The starting design is an antibody Fv that sits against large ribosomal subunit protein uL6 (rpl6) of Picrophilus torridus, on a surface made mostly of loops with an adjoining stretch of helix. All structures and outcomes here are computed rather than measured, so every effect on binding is a prediction.

Target sequence: MIKWTEQAEIKLPDDVQATMENNELKIKGKLGEASRIFRDNYVKAYIEGSSVKIATSKNNKYTKGIVGTWYSETKLLIEGVTKGFEYHMKIDFTHFPMRVSVRGDKLIVENFLGEKSPRSAKIVDGCKVSVKGDRITINGIDKRKIGETAANIERATYIRHFDARVFQDGIFLLKGEVNE

Starting design: VH: QVQLVQSGSELKKPGASVKVSCKASGYTFTDSAMNWVRQAPGQGLEWMGWINTYQGDPTYAQGFTGRFVFSLDTSVSTAYLQISSLKAEDTAVYYCARGSPGSSSSAFDYWGQGTLVTVSS VL: DIVMTQSPDSLAVSLGERATINCKSSQSVLSSDDNKNYLAWYQQKPGQPPKLLIYWASTRESGVPDRFSGSGSGTDFTLTISSLQAEDVAVYYCQQYVDFYTFGQGTKLEIK

Computed backbone of the complex, before any changes:
Amino acid sequence: MIKWTEQAEIKLPDDVQATMENNELKIKGKLGEASRIFRDNYVKAYIEGSSVKIATSKNNKYTKGIVGTWYSETKLLIEGVTKGFEYHMKIDFTHFPMRVSVRGDKLIVENFLGEKSPRSAKIVDGCKVSVKGDRITINGIDKRKIGETAANIERATYIRHFDARVFQDGIFLLKGEVNE
Amino acid sequence: QVQLVQSGSELKKPGASVKVSCKASGYTFTDSAMNWVRQAPGQGLEWMGWINTYQGDPTYAQGFTGRFVFSLDTSVSTAYLQISSLKAEDTAVYYCARGSPGSSSSAFDYWGQGTLVTVSS
Amino acid sequence: DIVMTQSPDSLAVSLGERATINCKSSQSVLSSDDNKNYLAWYQQKPGQPPKLLIYWASTRESGVPDRFSGSGSGTDFTLTISSLQAEDVAVYYCQQYVDFYTFGQGTKLEIK
């Protein structure tokens, strides 16, 4: 018989609901629903009462790492569906004013370094992007998806045909301005 | 009764490939990851890595991240080790081993009988 | 990686005498979370797979004779065979399992 030892507990706020099926934790809150798959030979997650609990059948460096990761991911799921996540980016240019807009599932950048062809970045499904002045705001309930969207936007203004030491125009993530 | 039964010995030429099987029985296959251990002739034991038996996610030890591929067929409780572009230094006995699932220990309580892979011109 | 070093590389002991094999780790294998040493010993006879003897440094696996004992803590460990038998001729390996797995190089035990 395998002994499972509880290693961590995440208490669920009153305003969320959690289910666990096929090792997939689903969390519902006022902003929507998010989920993660928690599968391992030596670590399991389960719902008991109003808590998500994480237990191990082995206690070593490997399983401790998994427990830490699943603990953090569960807390992010809860935060995402209750408060959401928000990233801020800055549009920065010197001579060629960029025109930035959202069209469908893409953010469009026109006049980057005077270029005639627009650049674009995919907005990952579940993310909402708004542009106001020289700022871009990315909102969503899944921190990974808003991070991916931000990375796509930064990549869209990578300088490939000019020396980056001469031209520093682009769209950049503003670190330290999250969950506002 | 727990058993790990490996496929038979192999004689290969340099540049060929080999696939060693390890069939588990007598326990729930997902209770523990499957480990692979190499022992060259006259040498000690060398942990090559393991494979997660739920999703088939391998973890390779340093030095085994290239030509060595772990895989599974969970429908028959079998783990596989594939070695491509065989070299003479790959000549060794290859073992599968499970970590103990019935205690907090991860020690290797059951081992396969070993599969000798010989690579010579 | 945690390096496991055994001594001696080989050892010859008379039947009925005590055999002692040492194992040192480059880092502590004692976990502060449960105060256990994640250290195992294996016996490998010629032509056979390794057999687990000891885990948690000092706990004998089921079916292992009580003449085998393990001791030590942290980085220094010892396997002792209190009265050597003919069937104990083998190569002995220590193994850490606190950070994945690493084996010692092995110690060959022979009858003097």

Residues are numbered sequentially along each chain, not by an antibody scheme. The first two heavy-chain loops, CDR-H1 and CDR-H2, cover the target loop from Arg39 to Tyr42. Heavy-chain Trp50 lies against target Tyr42 and Tyr62, and the backbone of CDR-H3 hydrogen-bonds to target Lys58. The light chain meets target Asn59 and Asn60 and the helix beyond them, where light-chain Asp99 and Asp33 form salt bridges with target Lys61 and Lys64, respectively. Each trial mutates the best design so far, called the parent, and is compared with it.

With heavy-chain Ser104Asp, the first trial, the binder is predicted to bind better. Both serine and aspartate only graze target Ser57, Lys58 and Asn59, although elsewhere heavy-chain Asn52 gains a hydrogen bond to target Asp40. A negative charge may suit this lysine-rich surface even without a direct salt bridge. The variant becomes the parent.

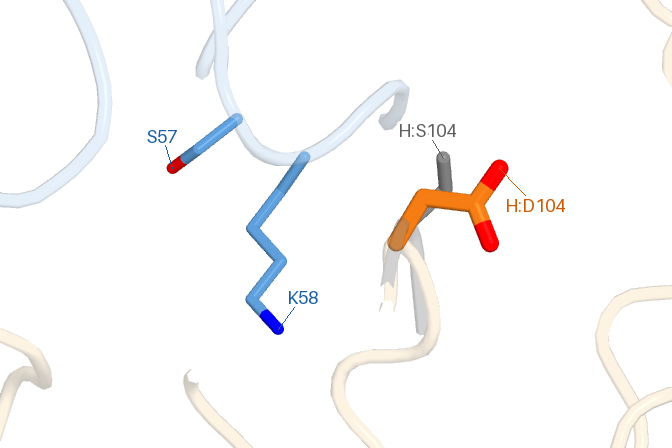
Heavy-chain Ser104Asp is shown with the old side chain in gray, the new one in orange, and target Ser57 and Lys58 in blue. Throughout, dashed lines are the polar contacts of just the one model drawn; the description keeps to bonds found in a majority of the models.

The predicted outcome for light-chain Asp99Asn, compared with the parent, is a large loss. The aspartate rests against target Lys61 and forms a salt bridge with it, whereas the variant cannot be placed reliably on the target. Asparagine has nearly the same shape but no charge, which suggests that the charge matters here. The aspartate stays.

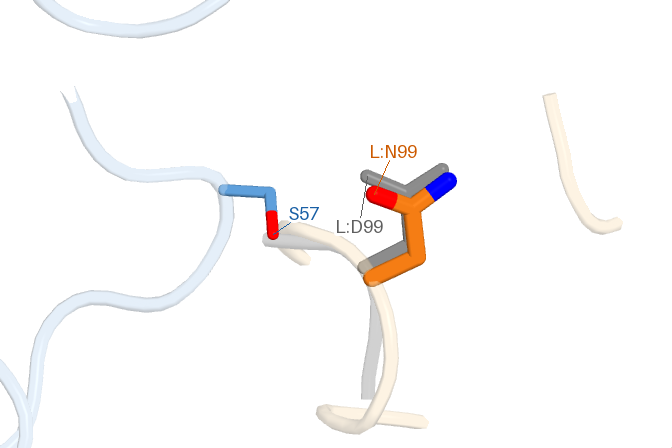
Light-chain Asp99Asn is shown with target Ser57, with the parent superimposed on the variant's pose.

Light-chain Phe100Glu is predicted to underperform the parent by a wide margin. The phenylalanine lies against target Tyr62, and with glutamate there is no dependable pose to inspect. A flexible, charged side chain is probably a poor substitute for a ring that covers another ring, since a carboxylate is costly to remove from water. The parent is unchanged.

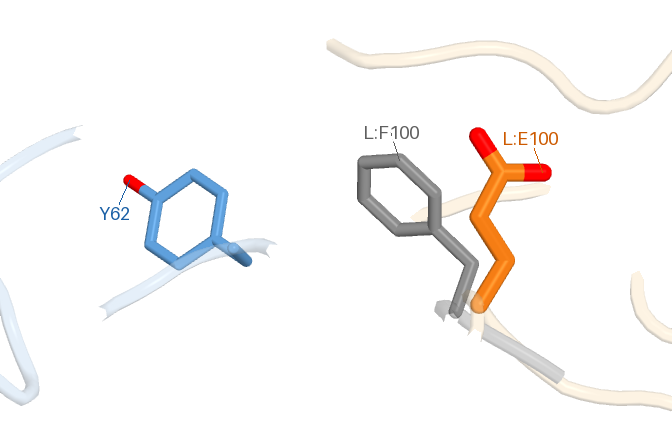
Light-chain Phe100Glu is shown with target Tyr62.

The modeled grip of the heavy-chain Ser32Leu + Gly99Ala variant neither tightens nor loosens. Leucine gives up the serine's hydrogen bond to target Tyr42 and only brushes the target, while alanine comes just within reach of target Lys58. Hydrogen bonds to target Asn41 and Asn59 appear elsewhere, but heavy-chain Ser106 loses its packing against target Lys58 and light-chain Asp99 loses its salt bridge. These changes may offset one another, and that particular bridge seems dispensable while the aspartate remains. Neither mutation is kept.

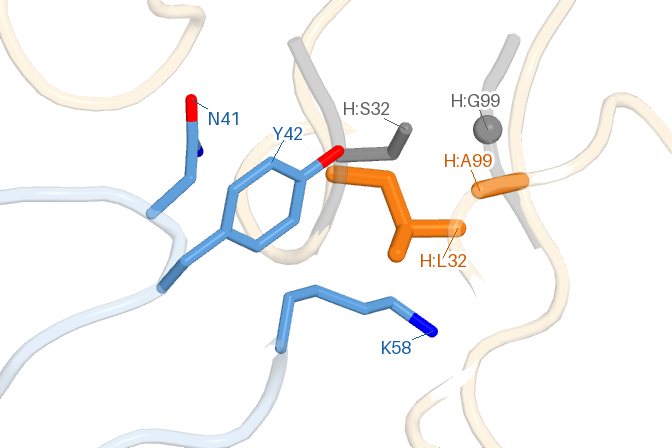
Heavy-chain Ser32Leu + Gly99Ala is shown with target Asn41, Tyr42 and Lys58.

Heavy-chain Gly99Ser + light-chain Val98Tyr moves predicted binding up. The serine lightly touches target Tyr42 and Lys58, where glycine has no steady contact. The tyrosine keeps the valine's backbone-to-backbone hydrogen bond with target Lys61, a bond that needs no particular side chain. Heavy-chain Ser106 also trades its packing against target Lys58 for a hydrogen bond to target Asn60. The gain cannot be assigned to either mutation alone, and both pass into the new parent.

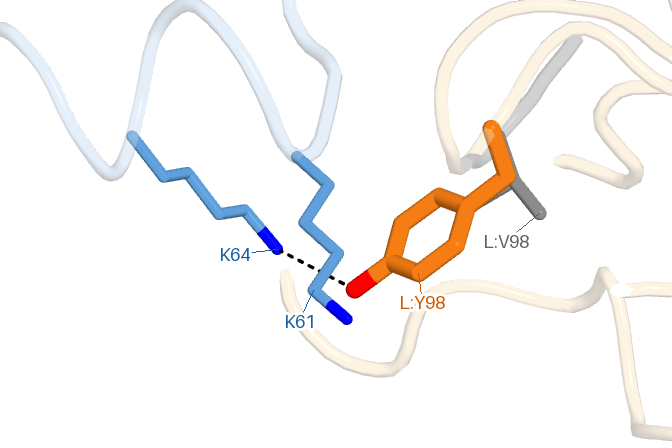
Light-chain Val98Tyr is shown with target Lys61 and Lys64.

As for light-chain Tyr38Trp, the binder ends up with far worse predicted binding. The tyrosine hydrogen-bonds to the backbone of target Asn59 and lies against target Asn59 and Asn60. The variant yields no trustworthy pose. Tryptophan is larger and lacks the hydroxyl, so it may simply not fit against this loop. The parent keeps its tyrosine.

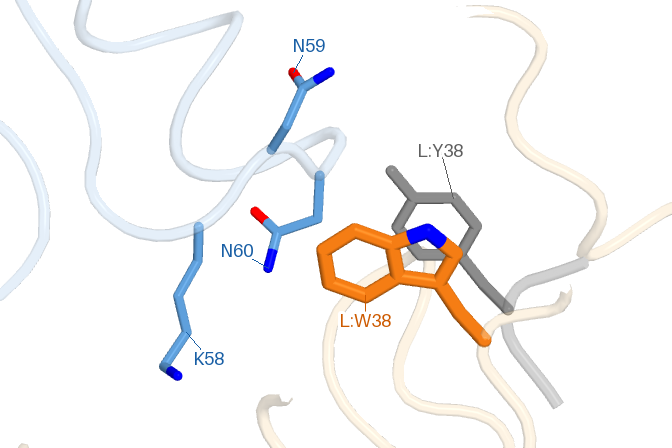
Light-chain Tyr38Trp is shown with target Lys58, Asn59 and Asn60.

For heavy-chain Ser106Asn + light-chain Tyr38Asn, the computed outcome is a wash. The heavy-chain asparagine rests against target Lys58 instead of bonding to target Asn60, and the light-chain asparagine retains only a faint contact with target Asn59. The tyrosine can therefore be spared, at least in this pairing, which points to bulk as the likelier trouble with tryptophan. The parent stands.

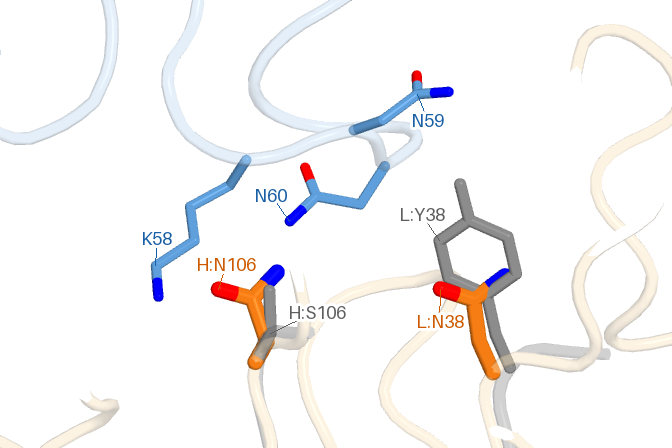
Heavy-chain Ser106Asn + light-chain Tyr38Asn is shown with target Lys58, Asn59 and Asn60.

Heavy-chain Asp31Ile falls far short of the parent in predicted binding. The aspartate sits against target Ile2, so a hydrophobic replacement might seem suitable, yet the variant finds no convincing placement. That contact does not explain the result, although lost negative charge or the branched shape of isoleucine could contribute. The mutation is dropped.

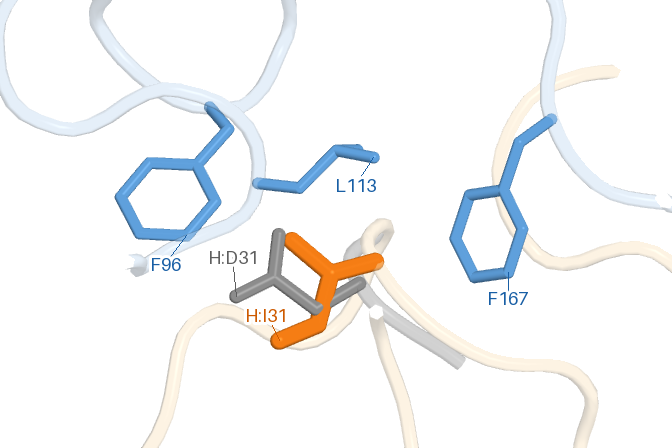
Heavy-chain Asp31Ile is shown with target Phe96, Leu113 and Phe167, with the parent superimposed on the variant's pose.

With heavy-chain Ala33Gly + Ser105Asp, the predicted grip on the target loosens. Glycine keeps the backbone hydrogen bond to target Tyr42 but has no methyl group to press against it. The aspartate replaces a backbone hydrogen bond to target Lys58 with packing and a salt bridge, while heavy-chain Ser32, Ser103 and Ser106 lose their bonds to target Tyr42, Lys58 and Asn60, respectively. The bridge, even with new bonds to target Asn23 and Ser57, apparently does not repay these losses. Both mutations are set aside.

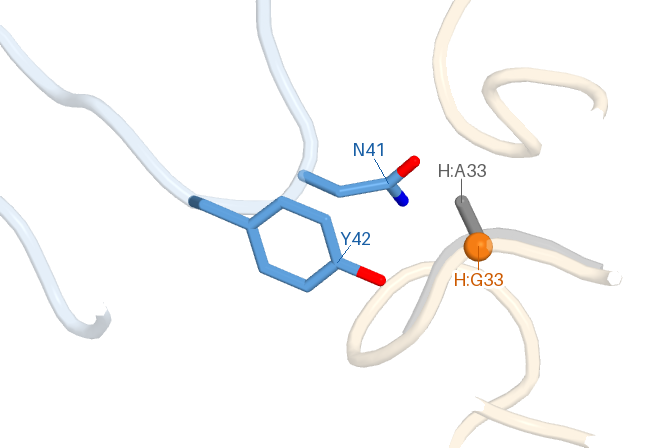
Heavy-chain Ala33Gly is shown with target Asn41 and Tyr42.

Heavy-chain Thr53Met + Ser106Glu sends predicted binding sharply down. Methionine touches target Asn41 and keeps the backbone bond to it, but loses the hydrogen bond made by the threonine hydroxyl. Glutamate still bonds to target Asn60 and adds packing there and against target Lys58. CDR-H3 gains backbone bonds, but heavy-chain Asp31 and Pro101 lose their packing against target Ile2, and heavy-chain Ser32 loses its bond to target Tyr42. The longer side chains may shift the loops, though their effects cannot be separated. The parent is retained.

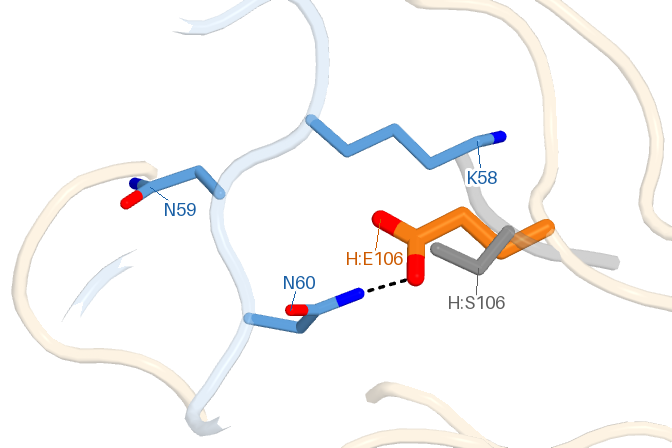
Heavy-chain Ser106Glu is shown with target Lys58, Asn59 and Asn60.

With heavy-chain Gln55Thr + Ser106Asp, the binder is expected to bind better. Threonine lies against target Arg39 as glutamine does, and aspartate preserves the hydrogen bond to target Asn60, so the contacts offer no clear explanation. One possibility is that aspartate brings negative charge near target Lys58 without the extra length of glutamate, but the two acids are tested with different partner mutations. The pair is carried forward.

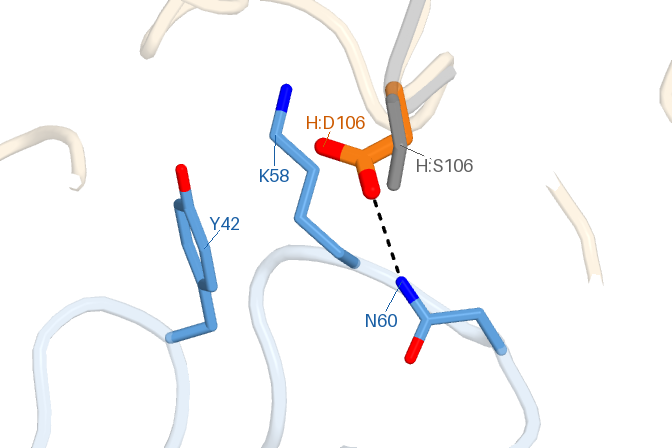
Heavy-chain Ser106Asp is shown with target Tyr42, Lys58 and Asn60.

Heavy-chain Ser103Gln + light-chain Tyr98Trp roughly matches the parent in predicted binding. Glutamine exchanges a backbone bond to target Lys58 for bonds to the backbone of target Thr56 and Ser57. Tryptophan extends the tyrosine's packing from target Lys61 to Asn60 and Lys64, and heavy-chain Asp106 gains a salt bridge with target Lys58. However, heavy-chain Ser32 loses its bond to target Tyr42, and heavy-chain Tyr54 its packing against target Arg39. Gains in one region may be canceled in another, and the parent stays.

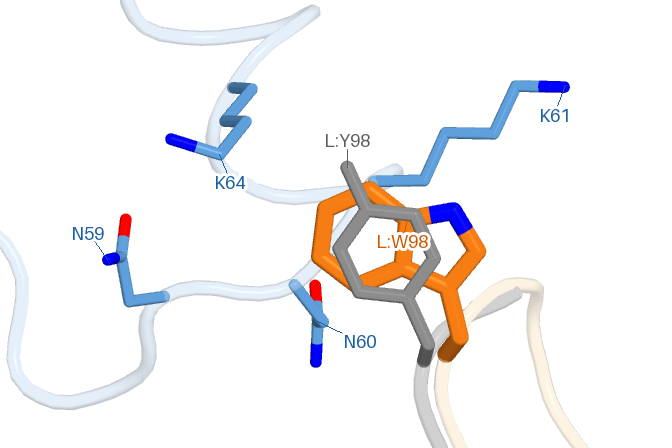
Light-chain Tyr98Trp is shown with target Asn59, Asn60, Lys61 and Lys64.

The modeled hold of the heavy-chain Thr30Tyr + Ser32Thr variant weakens. Tyrosine keeps the backbone bond to target Asn41 but adds no contact through its ring. The new threonine keeps the hydrogen bond to target Tyr42 and adds packing there. Farther away, heavy-chain Asn52 gains a bond to target Tyr62, while heavy-chain Ser103 loses its bond to target Lys58. These modest changes do not clearly account for the loss. Neither mutation is adopted.

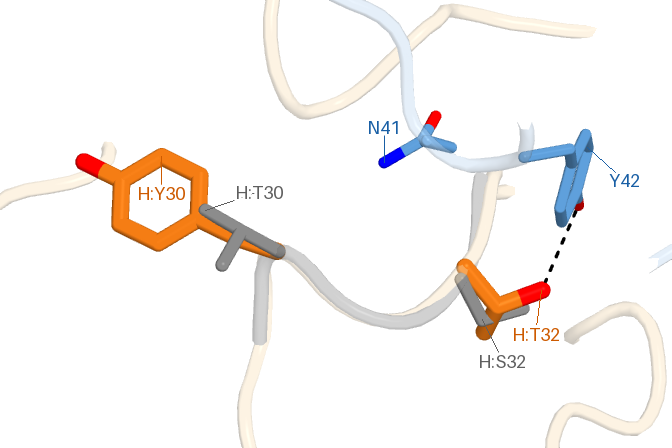
Heavy-chain Thr30Tyr + Ser32Thr is shown with target Asn41 and Tyr42.

Heavy-chain Tyr54Glu + Ser105Tyr raises predicted binding above that of the parent. Glutamate lies against target Arg39, Asp40 and Asn41, as the ring it replaces does, and the new tyrosine preserves the serine's backbone bond to target Lys58. With the contacts unchanged, the cause is uncertain. A carboxylate near target Arg39 may help, although no salt bridge appears. Both mutations are kept.

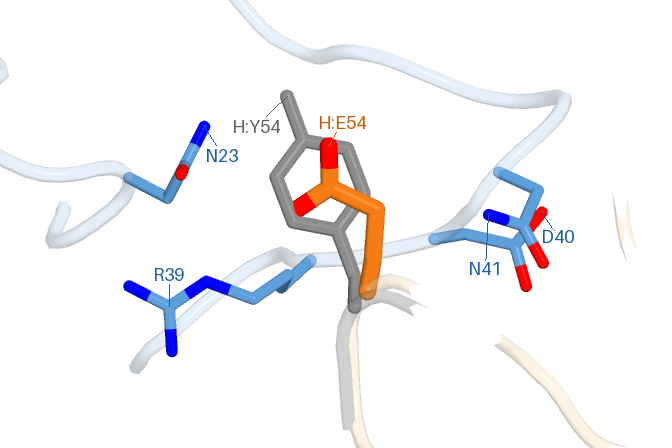
Heavy-chain Tyr54Glu is shown with target Asn23, Arg39, Asp40 and Asn41.

This variant ranks best in the series, with a confidently modeled interface and far better predicted binding than the start. It carries heavy-chain Tyr54Glu + Gln55Thr + Gly99Ser + Ser104Asp + Ser105Tyr + Ser106Asp and light-chain Val98Tyr.

Final design: VH: QVQLVQSGSELKKPGASVKVSCKASGYTFTDSAMNWVRQAPGQGLEWMGWINTETGDPTYAQGFTGRFVFSLDTSVSTAYLQISSLKAEDTAVYYCARSSPGSDYDAFDYWGQGTLVTVSS VL: DIVMTQSPDSLAVSLGERATINCKSSQSVLSSDDNKNYLAWYQQKPGQPPKLLIYWASTRESGVPDRFSGSGSGTDFTLTISSLQAEDVAVYYCQQYYDFYTFGQGTKLEIK

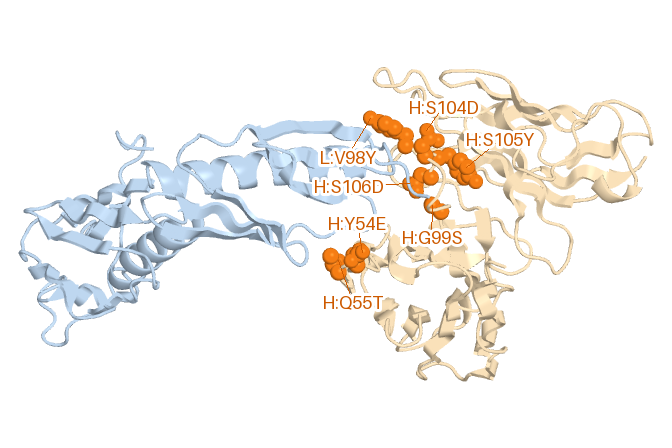
The final complex is shown with the target in pale blue, the binder in pale orange, and the side chains that differ from the start as orange spheres.

Against this basic surface, the predictions favor well-placed negative charge. They support keeping light-chain Asp99 beside target Lys61 and heavy-chain Asp31 beside target Ile2. Aspartate at heavy-chain position 104 helps on its own, while heavy-chain Glu54 and Asp106 are favored as members of pairs. Charge does not suit every site: light-chain position 100 appears to need its ring against target Tyr62, and the pairs containing heavy-chain Asp105 or Glu106 rank lower.

Along the target loop at Asn41 and Tyr42, the favored designs retain compact heavy-chain residues, Thr30, Ser32, Ala33 and Thr53, together with heavy-chain Trp50, which no trial varies. They also keep the CDR-H3 backbone bonded to target Lys58 and the backbone of light-chain position 98, where an aromatic side chain fits, bonded to target Lys61. The predictions argue against enlarging light-chain Tyr38, and against adding contacts in one place at the cost of established packing and hydrogen bonds in another.